Redesigning a nanobody against a Halobacteriales polyketide cyclase/dehydrase

The target was a polyketide cyclase/dehydrase from Halobacteriales: MTLNPSETRIGELSFERTPDGPRLVVSREVDAAPAVVWNLLTDTHCWPEWGPSIVGVACEERFVRAGTRGHVRTVGGLELPFHVTECTDRRWTWRVAGVPATGHRVEPLREGCRVAFEVPPLAAAYTLVCWRALATIDQLARNA

The starting nanobody, numbered sequentially, was: EVQLVESGGGLVQAGGSLRLSCVASGITLDDSLLAWYRQPPGNERDWVATIYEDDVLYADSVKGRFTVSRDNAKNTLYLQMNSLEPEDTATYYCWDLWNNIWGQGTLVTVSS

Modelled complex:
Amino acid sequence: MTLNPSETRIGELSFERTPDGPRLVVSREVDAAPAVVWNLLTDTHCWPEWGPSIVGVACEERFVRAGTRGHVRTVGGLELPFHVTECTDRRWTWRVAGVPATGHRVEPLREGCRVAFEVPPLAAAYTLVCWRALATIDQLARNA
Amino acid sequence: EVQLVESGGGLVQAGGSLRLSCVASGITLDDSLLAWYRQPPGNERDWVATIYEDDVLYADSVKGRFTVSRDNAKNTLYLQMNSLEPEDTATYYCWDLWNNIWGQGTLVTVSS
């Protein structure tokens, strides 16, 4: 059915160096306060609402911080351990099942913010999931 | 019980075209997050394209030359490769991300 949706439904995709090395970065401008979006990203209770690959989270800490550990249950039925490796300056990163996973950040703008996911190059296929997540985050943040 | 089998690889001259197939069993393609990857000789696997529902995203190196499509009646994912270049030489794999299942790969060789 879909021939090539190209860029009609997709925000920005770029290649950047991060503290964790080179990453594919998927981003979207959101008309909401940076703090509102940051809360959505760090609140484990919200992950199933915006993360298309996540159906459940088991974590004793509601809001993640560096060193937070828990488990995510995926759409495919896997239950995977996670470990938050960094959570500072409106950026947090994690490892899932021992492998470096997405980075998440919020950049304040004059009006609103830019929300970005940092995807390891080997996991580039996941960028489509990140586009879907950003659209949902946008919707949730504006309705907050 | 989920299985992906690629086929359609072969030798083709630069500028030519090939269509790769990935036949899925144990899943319905509409419900899956599927990707094409390729592994050039002596190198790591590189992402080519992802399809989920009606959305498709392509790597810059193949955008405009490669097209992903799906035939639900045959439970088959296709990769139409046009304007092939020697740099496209690789083993091509399909991957079901939800189930973390890879196919065995099909070799594409593009001669200059």

Nobody measured binding here; every structure and outcome came from a prediction model.

The first round combined Tyr52Arg, Asp54Ser and Leu97Met, and predicted binding was much weaker. The model could no longer place the binder reliably. In CDR2, Tyr52 had rested against target Leu128 and Arg132, while Asp54 had no consistent partner; in CDR3, Leu97 had touched target Ala125. A new arginine may have repelled Arg132, though the swaps were not tested separately.

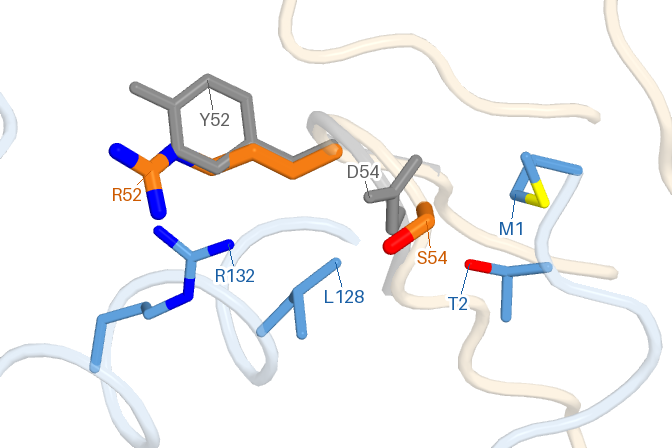
Tyr52Arg and Asp54Ser are overlaid on the earlier pose with target Met1, Thr2, Leu128 and Arg132, with old side chains gray, new ones orange and target residues blue. Each close-up shows one of several predicted models, with close polar atoms joined by dashes; the text goes by what most predictions agree on, which may be fewer bonds.

Round two tried Trp98Tyr in CDR3, and the modelled interface deteriorated. The tryptophan had lain against Ser53 and Val75 in the target's loops, and with tyrosine the placement became uncertain. The smaller ring probably covered that patch less well. The starting design remained the parent sequence.

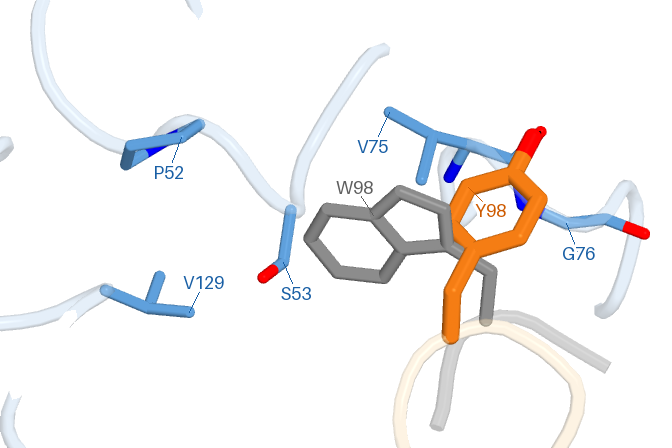
Trp98Tyr is shown with target Pro52, Ser53, Val75, Gly76 and Val129.

With Leu33Phe in CDR1, predicted binding was stronger, and this became the parent sequence. Leucine had touched target Val129, whereas the ring also reached Leu128 and Arg132 on the same helix. The binder shifted, bringing its Trp95 onto target Ala125 and its Trp98 onto target Pro52, but breaking the hydrogen bond from framework Tyr37 to the backbone of target Leu122. The broader packing apparently outweighed the losses.

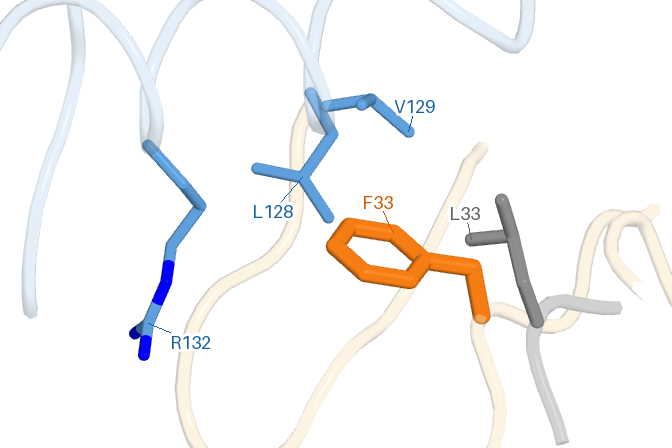
Leu33Phe is shown with target Leu128, Val129 and Arg132.

Next came Tyr52Trp, Trp95Leu and Trp98Ser, which left the binder far less likely to bind, by the model. No dependable complex emerged. Tyr52 had touched target Arg132, Trp95 had covered target Ala125, and Trp98 had spanned target Pro52, Ser53, Val75 and Val129. Removing both CDR3 tryptophans plausibly cost too much nonpolar surface.

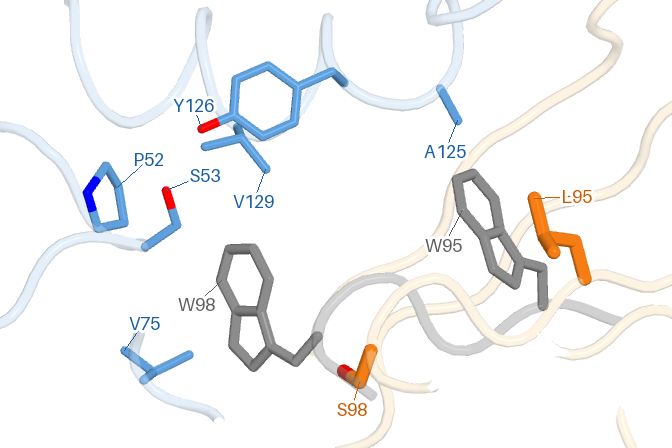
Trp98Ser and Trp95Leu are shown with target Pro52, Ser53, Val75, Ala125, Tyr126 and Val129.

Round five took Tyr52Trp alone, and predicted binding was weaker. The larger ring added target Pro52 and Leu128 to its contact with Arg132, but the binder moved. Although Tyr37 recovered its bond to target Leu122, Phe33 left target Arg132, Leu97 left target Ala125, and Thr50 lost its hydrogen bond to the Ala125 backbone. The local gain seemed to come at the neighbors' expense.

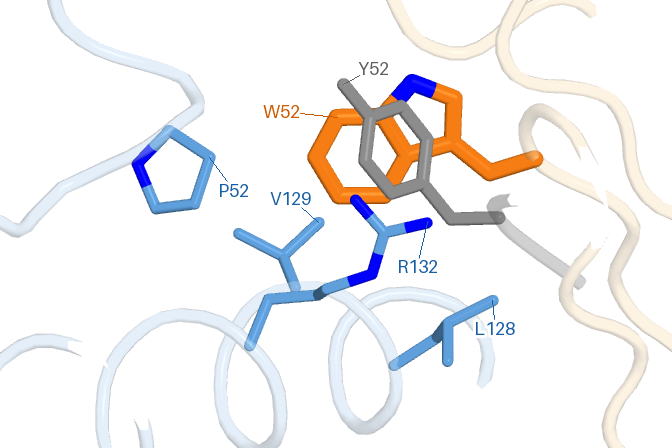
Tyr52Trp is shown with target Pro52, Leu128, Val129 and Arg132.

After Leu97Ala, the modelled interface deteriorated sharply. Leucine had sat against target Ala125, and with alanine the model found no convincing arrangement. A lone methyl group was probably too little to fill the space beside the helix.

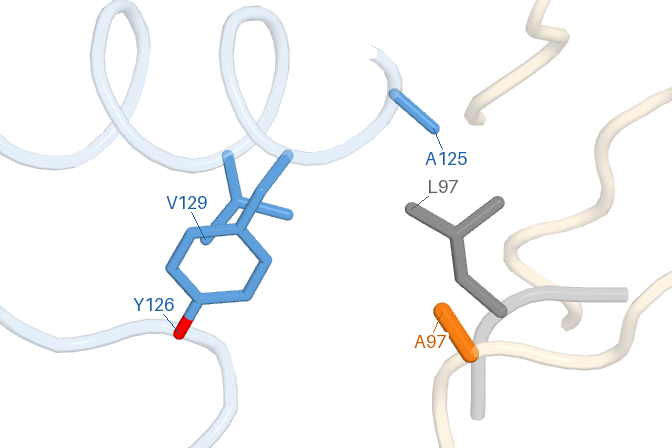
Leu97Ala is shown with target Ala125, Tyr126 and Val129.

Round seven made the swap Phe33Val, and the modelled interface improved greatly. Valine kept only target Val129, giving up Leu128 and Arg132. As the binder resettled, however, Tyr37 formed hydrogen bonds to the backbone of target Leu122 and Ala124, and Thr50 packed against target Ala125. Size alone could not explain this, since phenylalanine had beaten leucine; perhaps valine's compact, branched shape let the neighbors seat better. Val33 was carried forward.

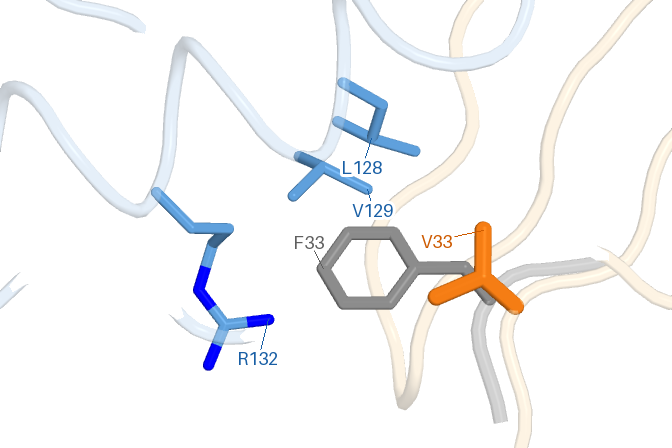
Phe33Val is shown with target Leu128, Val129 and Arg132.

With Thr50Asn in CDR2, predicted binding fell a long way. Threonine had bonded to the backbone of target Ala125 and nestled against Ala125 and Leu128. Asparagine kept all this and added hydrogen bonds to target Ala124 and Thr127. Yet binder Val33, Trp47 and Asp55 lost packing against target Val129, Ala125 and Leu128, respectively. Polar groups must shed water to pair up, so the new bonds may have repaid little of that loss.

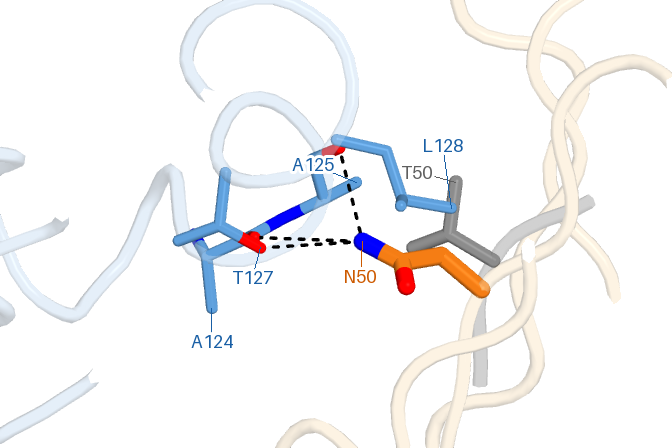
Thr50Asn is shown with target Ala124, Ala125, Thr127 and Leu128.

Round nine brought together Glu53Tyr, Asp55Glu and Tyr58Trp in CDR2, and by the model the design was much less likely to bind. Tyrosine still touched target Arg132 but could not make Glu53's salt bridge. Glu55 kept the bridge to Arg132 and lost the one to target Arg9, while position 58 merely brushed the target's N-terminal region with either ring. Poorer charge pairing was a likely contributor.

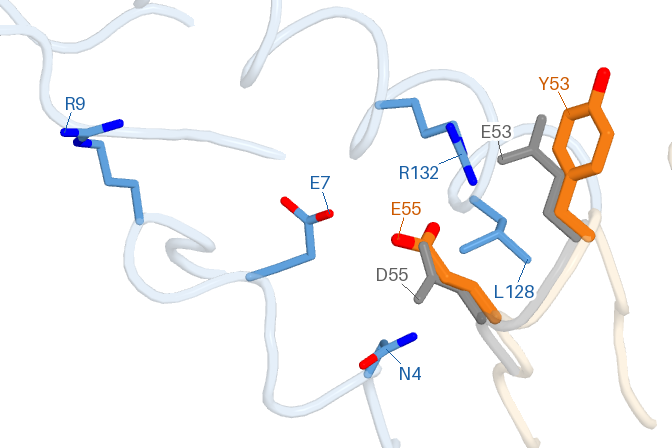
Asp55Glu and Glu53Tyr are shown with target Asn4, Glu7, Arg9, Leu128 and Arg132.

The swaps Glu53Ala, Leu57Arg and Leu97Gln followed, and the modelled interface deteriorated badly. The binder had no trustworthy placement. Alanine removed an acidic partner of target Arg132, arginine put a charge where Leu57 had skimmed target Leu128 and Trp131, and glutamine made the contact with target Ala125 and Tyr126 polar. Any of these could have hurt.

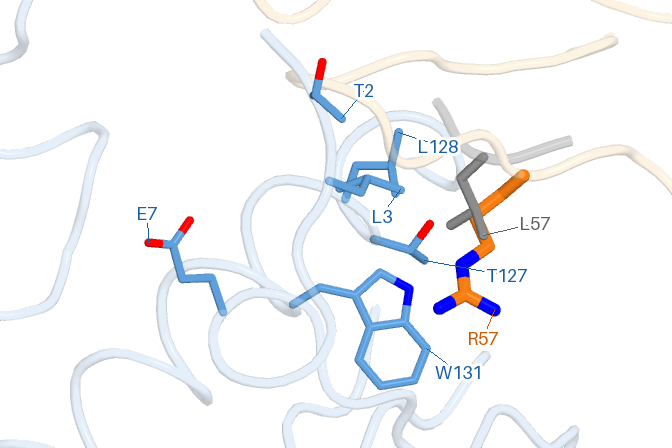
Leu57Arg is shown with target Thr2, Leu3, Glu7, Thr127, Leu128 and Trp131.

In round eleven, Tyr58Leu, Leu97Asn and Trp98Tyr gave much weaker predicted binding, and the model could not settle on a complex. Tyr58 had only grazed target Asn4, so suspicion fell on CDR3. Asparagine replaced a nonpolar partner of target Ala125 and Tyr126, and Trp98Tyr had already been unfavorable by itself.

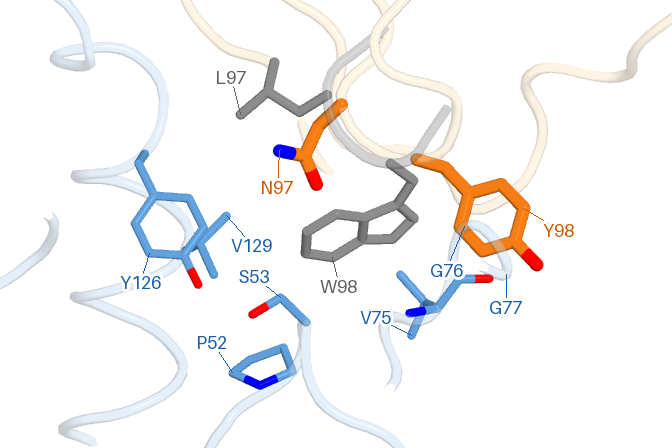
Trp98Tyr and Leu97Asn are overlaid on the earlier pose with target Pro52, Ser53, Val75, Gly76, Gly77, Tyr126 and Val129.

Round twelve combined Asp31Gly, Tyr52Trp and Glu53Asp, and the design became more likely to bind, by the model. Position 31 had no lasting contact before or after. Binder Trp52 traded target Leu128 for target Pro52, keeping Val129 and Arg132. Asp53 preserved the salt bridge to Arg132, though Asp55 lost its bridge to target Arg9. Tryptophan had been unfavorable alongside Phe33, so Val33 may have made room for it, or the accompanying swaps may have supplied the gain. All three entered the parent sequence.

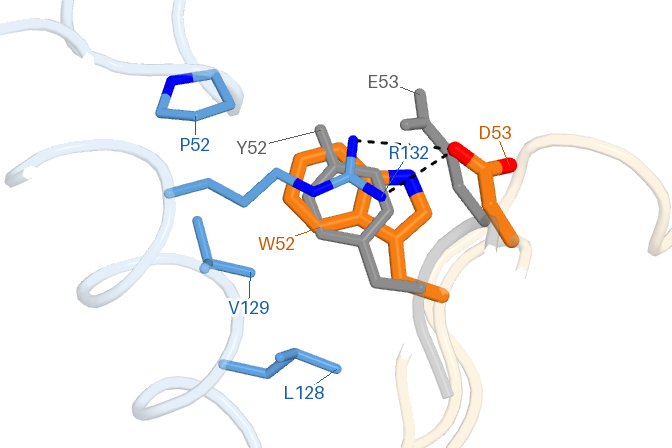
Tyr52Trp and Glu53Asp are shown with target Pro52, Leu128, Val129 and Arg132.

With Ala35Arg, Thr50Leu and Asp55Gly, predicted binding dropped steeply, leaving no credible complex to inspect. Arginine brought bulk and charge to a spot just beside target Ala125. Leucine could not supply Thr50's hydrogen bond to the Ala125 backbone, and glycine removed Asp55's contact with target Leu128 and its bridge to Arg132. Their separate costs remained unknown.

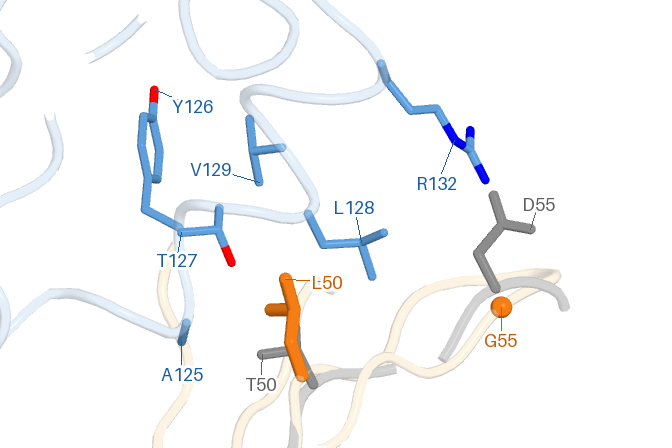
Thr50Leu and Asp55Gly are overlaid on the earlier pose with target Ala125, Tyr126, Thr127, Leu128, Val129 and Arg132.

Round fourteen introduced Ile51Val, Leu57Met and Leu97Val, and the modelled interface improved. Position 51 stayed at the fringe of target Leu128, and Val97 only skimmed target Ala125. Leu57 had touched target Ile10, Thr127 and Leu128; the flexible methionine left Ile10 and added Gly11, Glu12, Leu13 and Trp131. The binder shifted, and Asp54 made a backbone hydrogen bond with target Arg9, although it also approached the like-charged target Glu7. Tyr37 lost its bonds to target Leu122 and Ala124. The closer fit of CDR2 may have compensated, but no swap was isolated, and all three were kept.

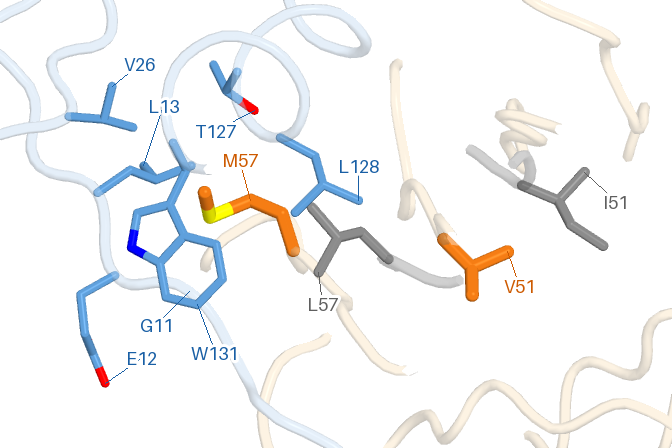
Leu57Met and Ile51Val are shown with target Gly11, Glu12, Leu13, Val26, Thr127, Leu128 and Trp131.

Then came Val56Tyr, Met57Ile and Trp98Tyr, with far weaker predicted binding. Val56 had paired its backbone with target Arg9 and Gly11, whereas tyrosine touched only target Asn4. Ile57 retained just target Leu128, and Asp54 lost its backbone bond to Arg9. Tyr98 gained a hydrogen bond to target Ser53 but let go of target Pro52 and Val129. CDR2 appeared to have peeled away from the target's N-terminal loop.

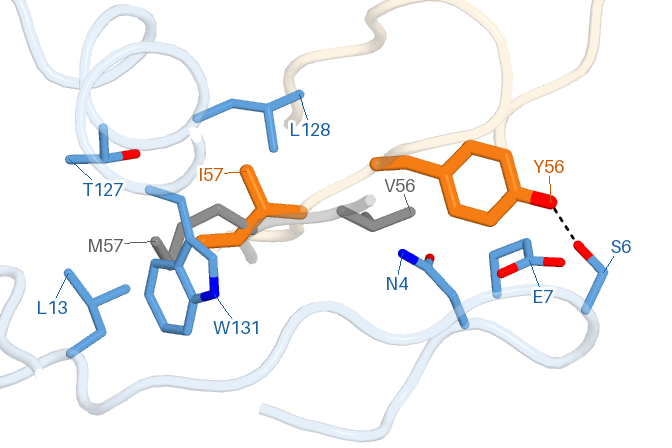
Met57Ile and Val56Tyr are shown with target Asn4, Ser6, Glu7, Leu13, Thr127, Leu128 and Trp131.

Round sixteen tested Val33Trp, Met57Leu and Val97Tyr, and the model judged binding much less likely. It produced no reliable placement. Large rings replaced valines that had lightly touched target Val129 and Ala125, possibly crowding the helix, while leucine may have lacked methionine's reach toward target Leu13.

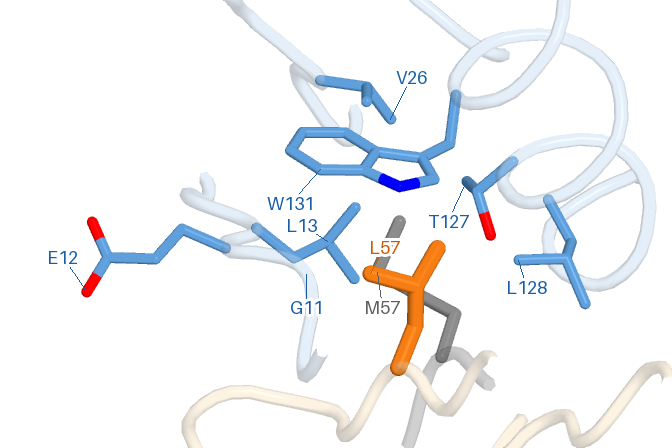
Met57Leu is shown with target Gly11, Glu12, Leu13, Val26, Thr127, Leu128 and Trp131.

The best design was therefore the one from round fourteen, carrying Asp31Gly, Leu33Val, Ile51Val, Tyr52Trp, Glu53Asp, Leu57Met and Leu97Val. Its interface was confidently modelled, and its predicted binding was far stronger than at the start.

Its sequence was: EVQLVESGGGLVQAGGSLRLSCVASGITLDGSVLAWYRQPPGNERDWVATVWDDDVMYADSVKGRFTVSRDNAKNTLYLQMNSLEPEDTATYYCWDVWNNIWGQGTLVTVSS

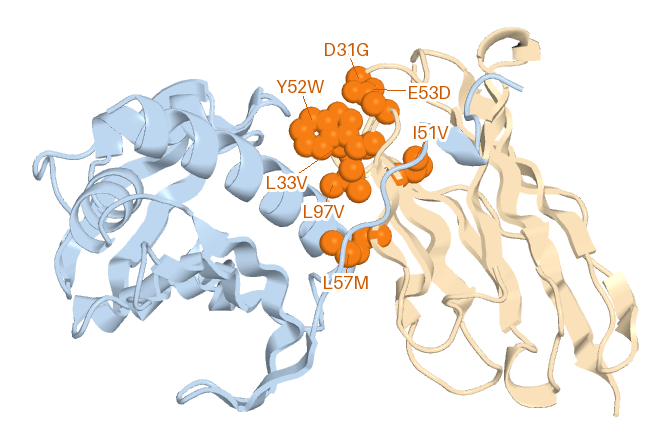
The whole final complex is shown with the target pale blue, the binder pale orange and side chains that differ from the start as orange spheres.

Overall, the predictions favored close, largely nonpolar packing around the target helix from Ala124 to Arg132. Binder Tyr37, Trp47 and Trp95 surrounded Ala125, and the small hydroxyl-bearing Thr50 bonded to its backbone. Valine did best at binder position 33, leucine or valine served at 97, and tryptophan at 98 covered target Pro52, Ser53, Val75 and Val129.

In CDR2, the favored designs kept acids at 53 and 55 for target Arg132, with Asp55 also bridging to target Arg9. An aromatic ring at 52 lay against Arg132, its preferred size apparently depending on context. In the best design, Met57 reached between the helix and target Leu13, while the backbones of Asp54 and Val56 paired with the target's N-terminal loop.

The predictions argued against shrinking Trp98, cutting position 97 to alanine, or trading packing for extra hydrogen bonds at 50. Less certainly, because those swaps came in groups, they also disfavored removing the CDR2 acids at 53 and 55, putting arginine near the helix, and making position 97 polar or bulky.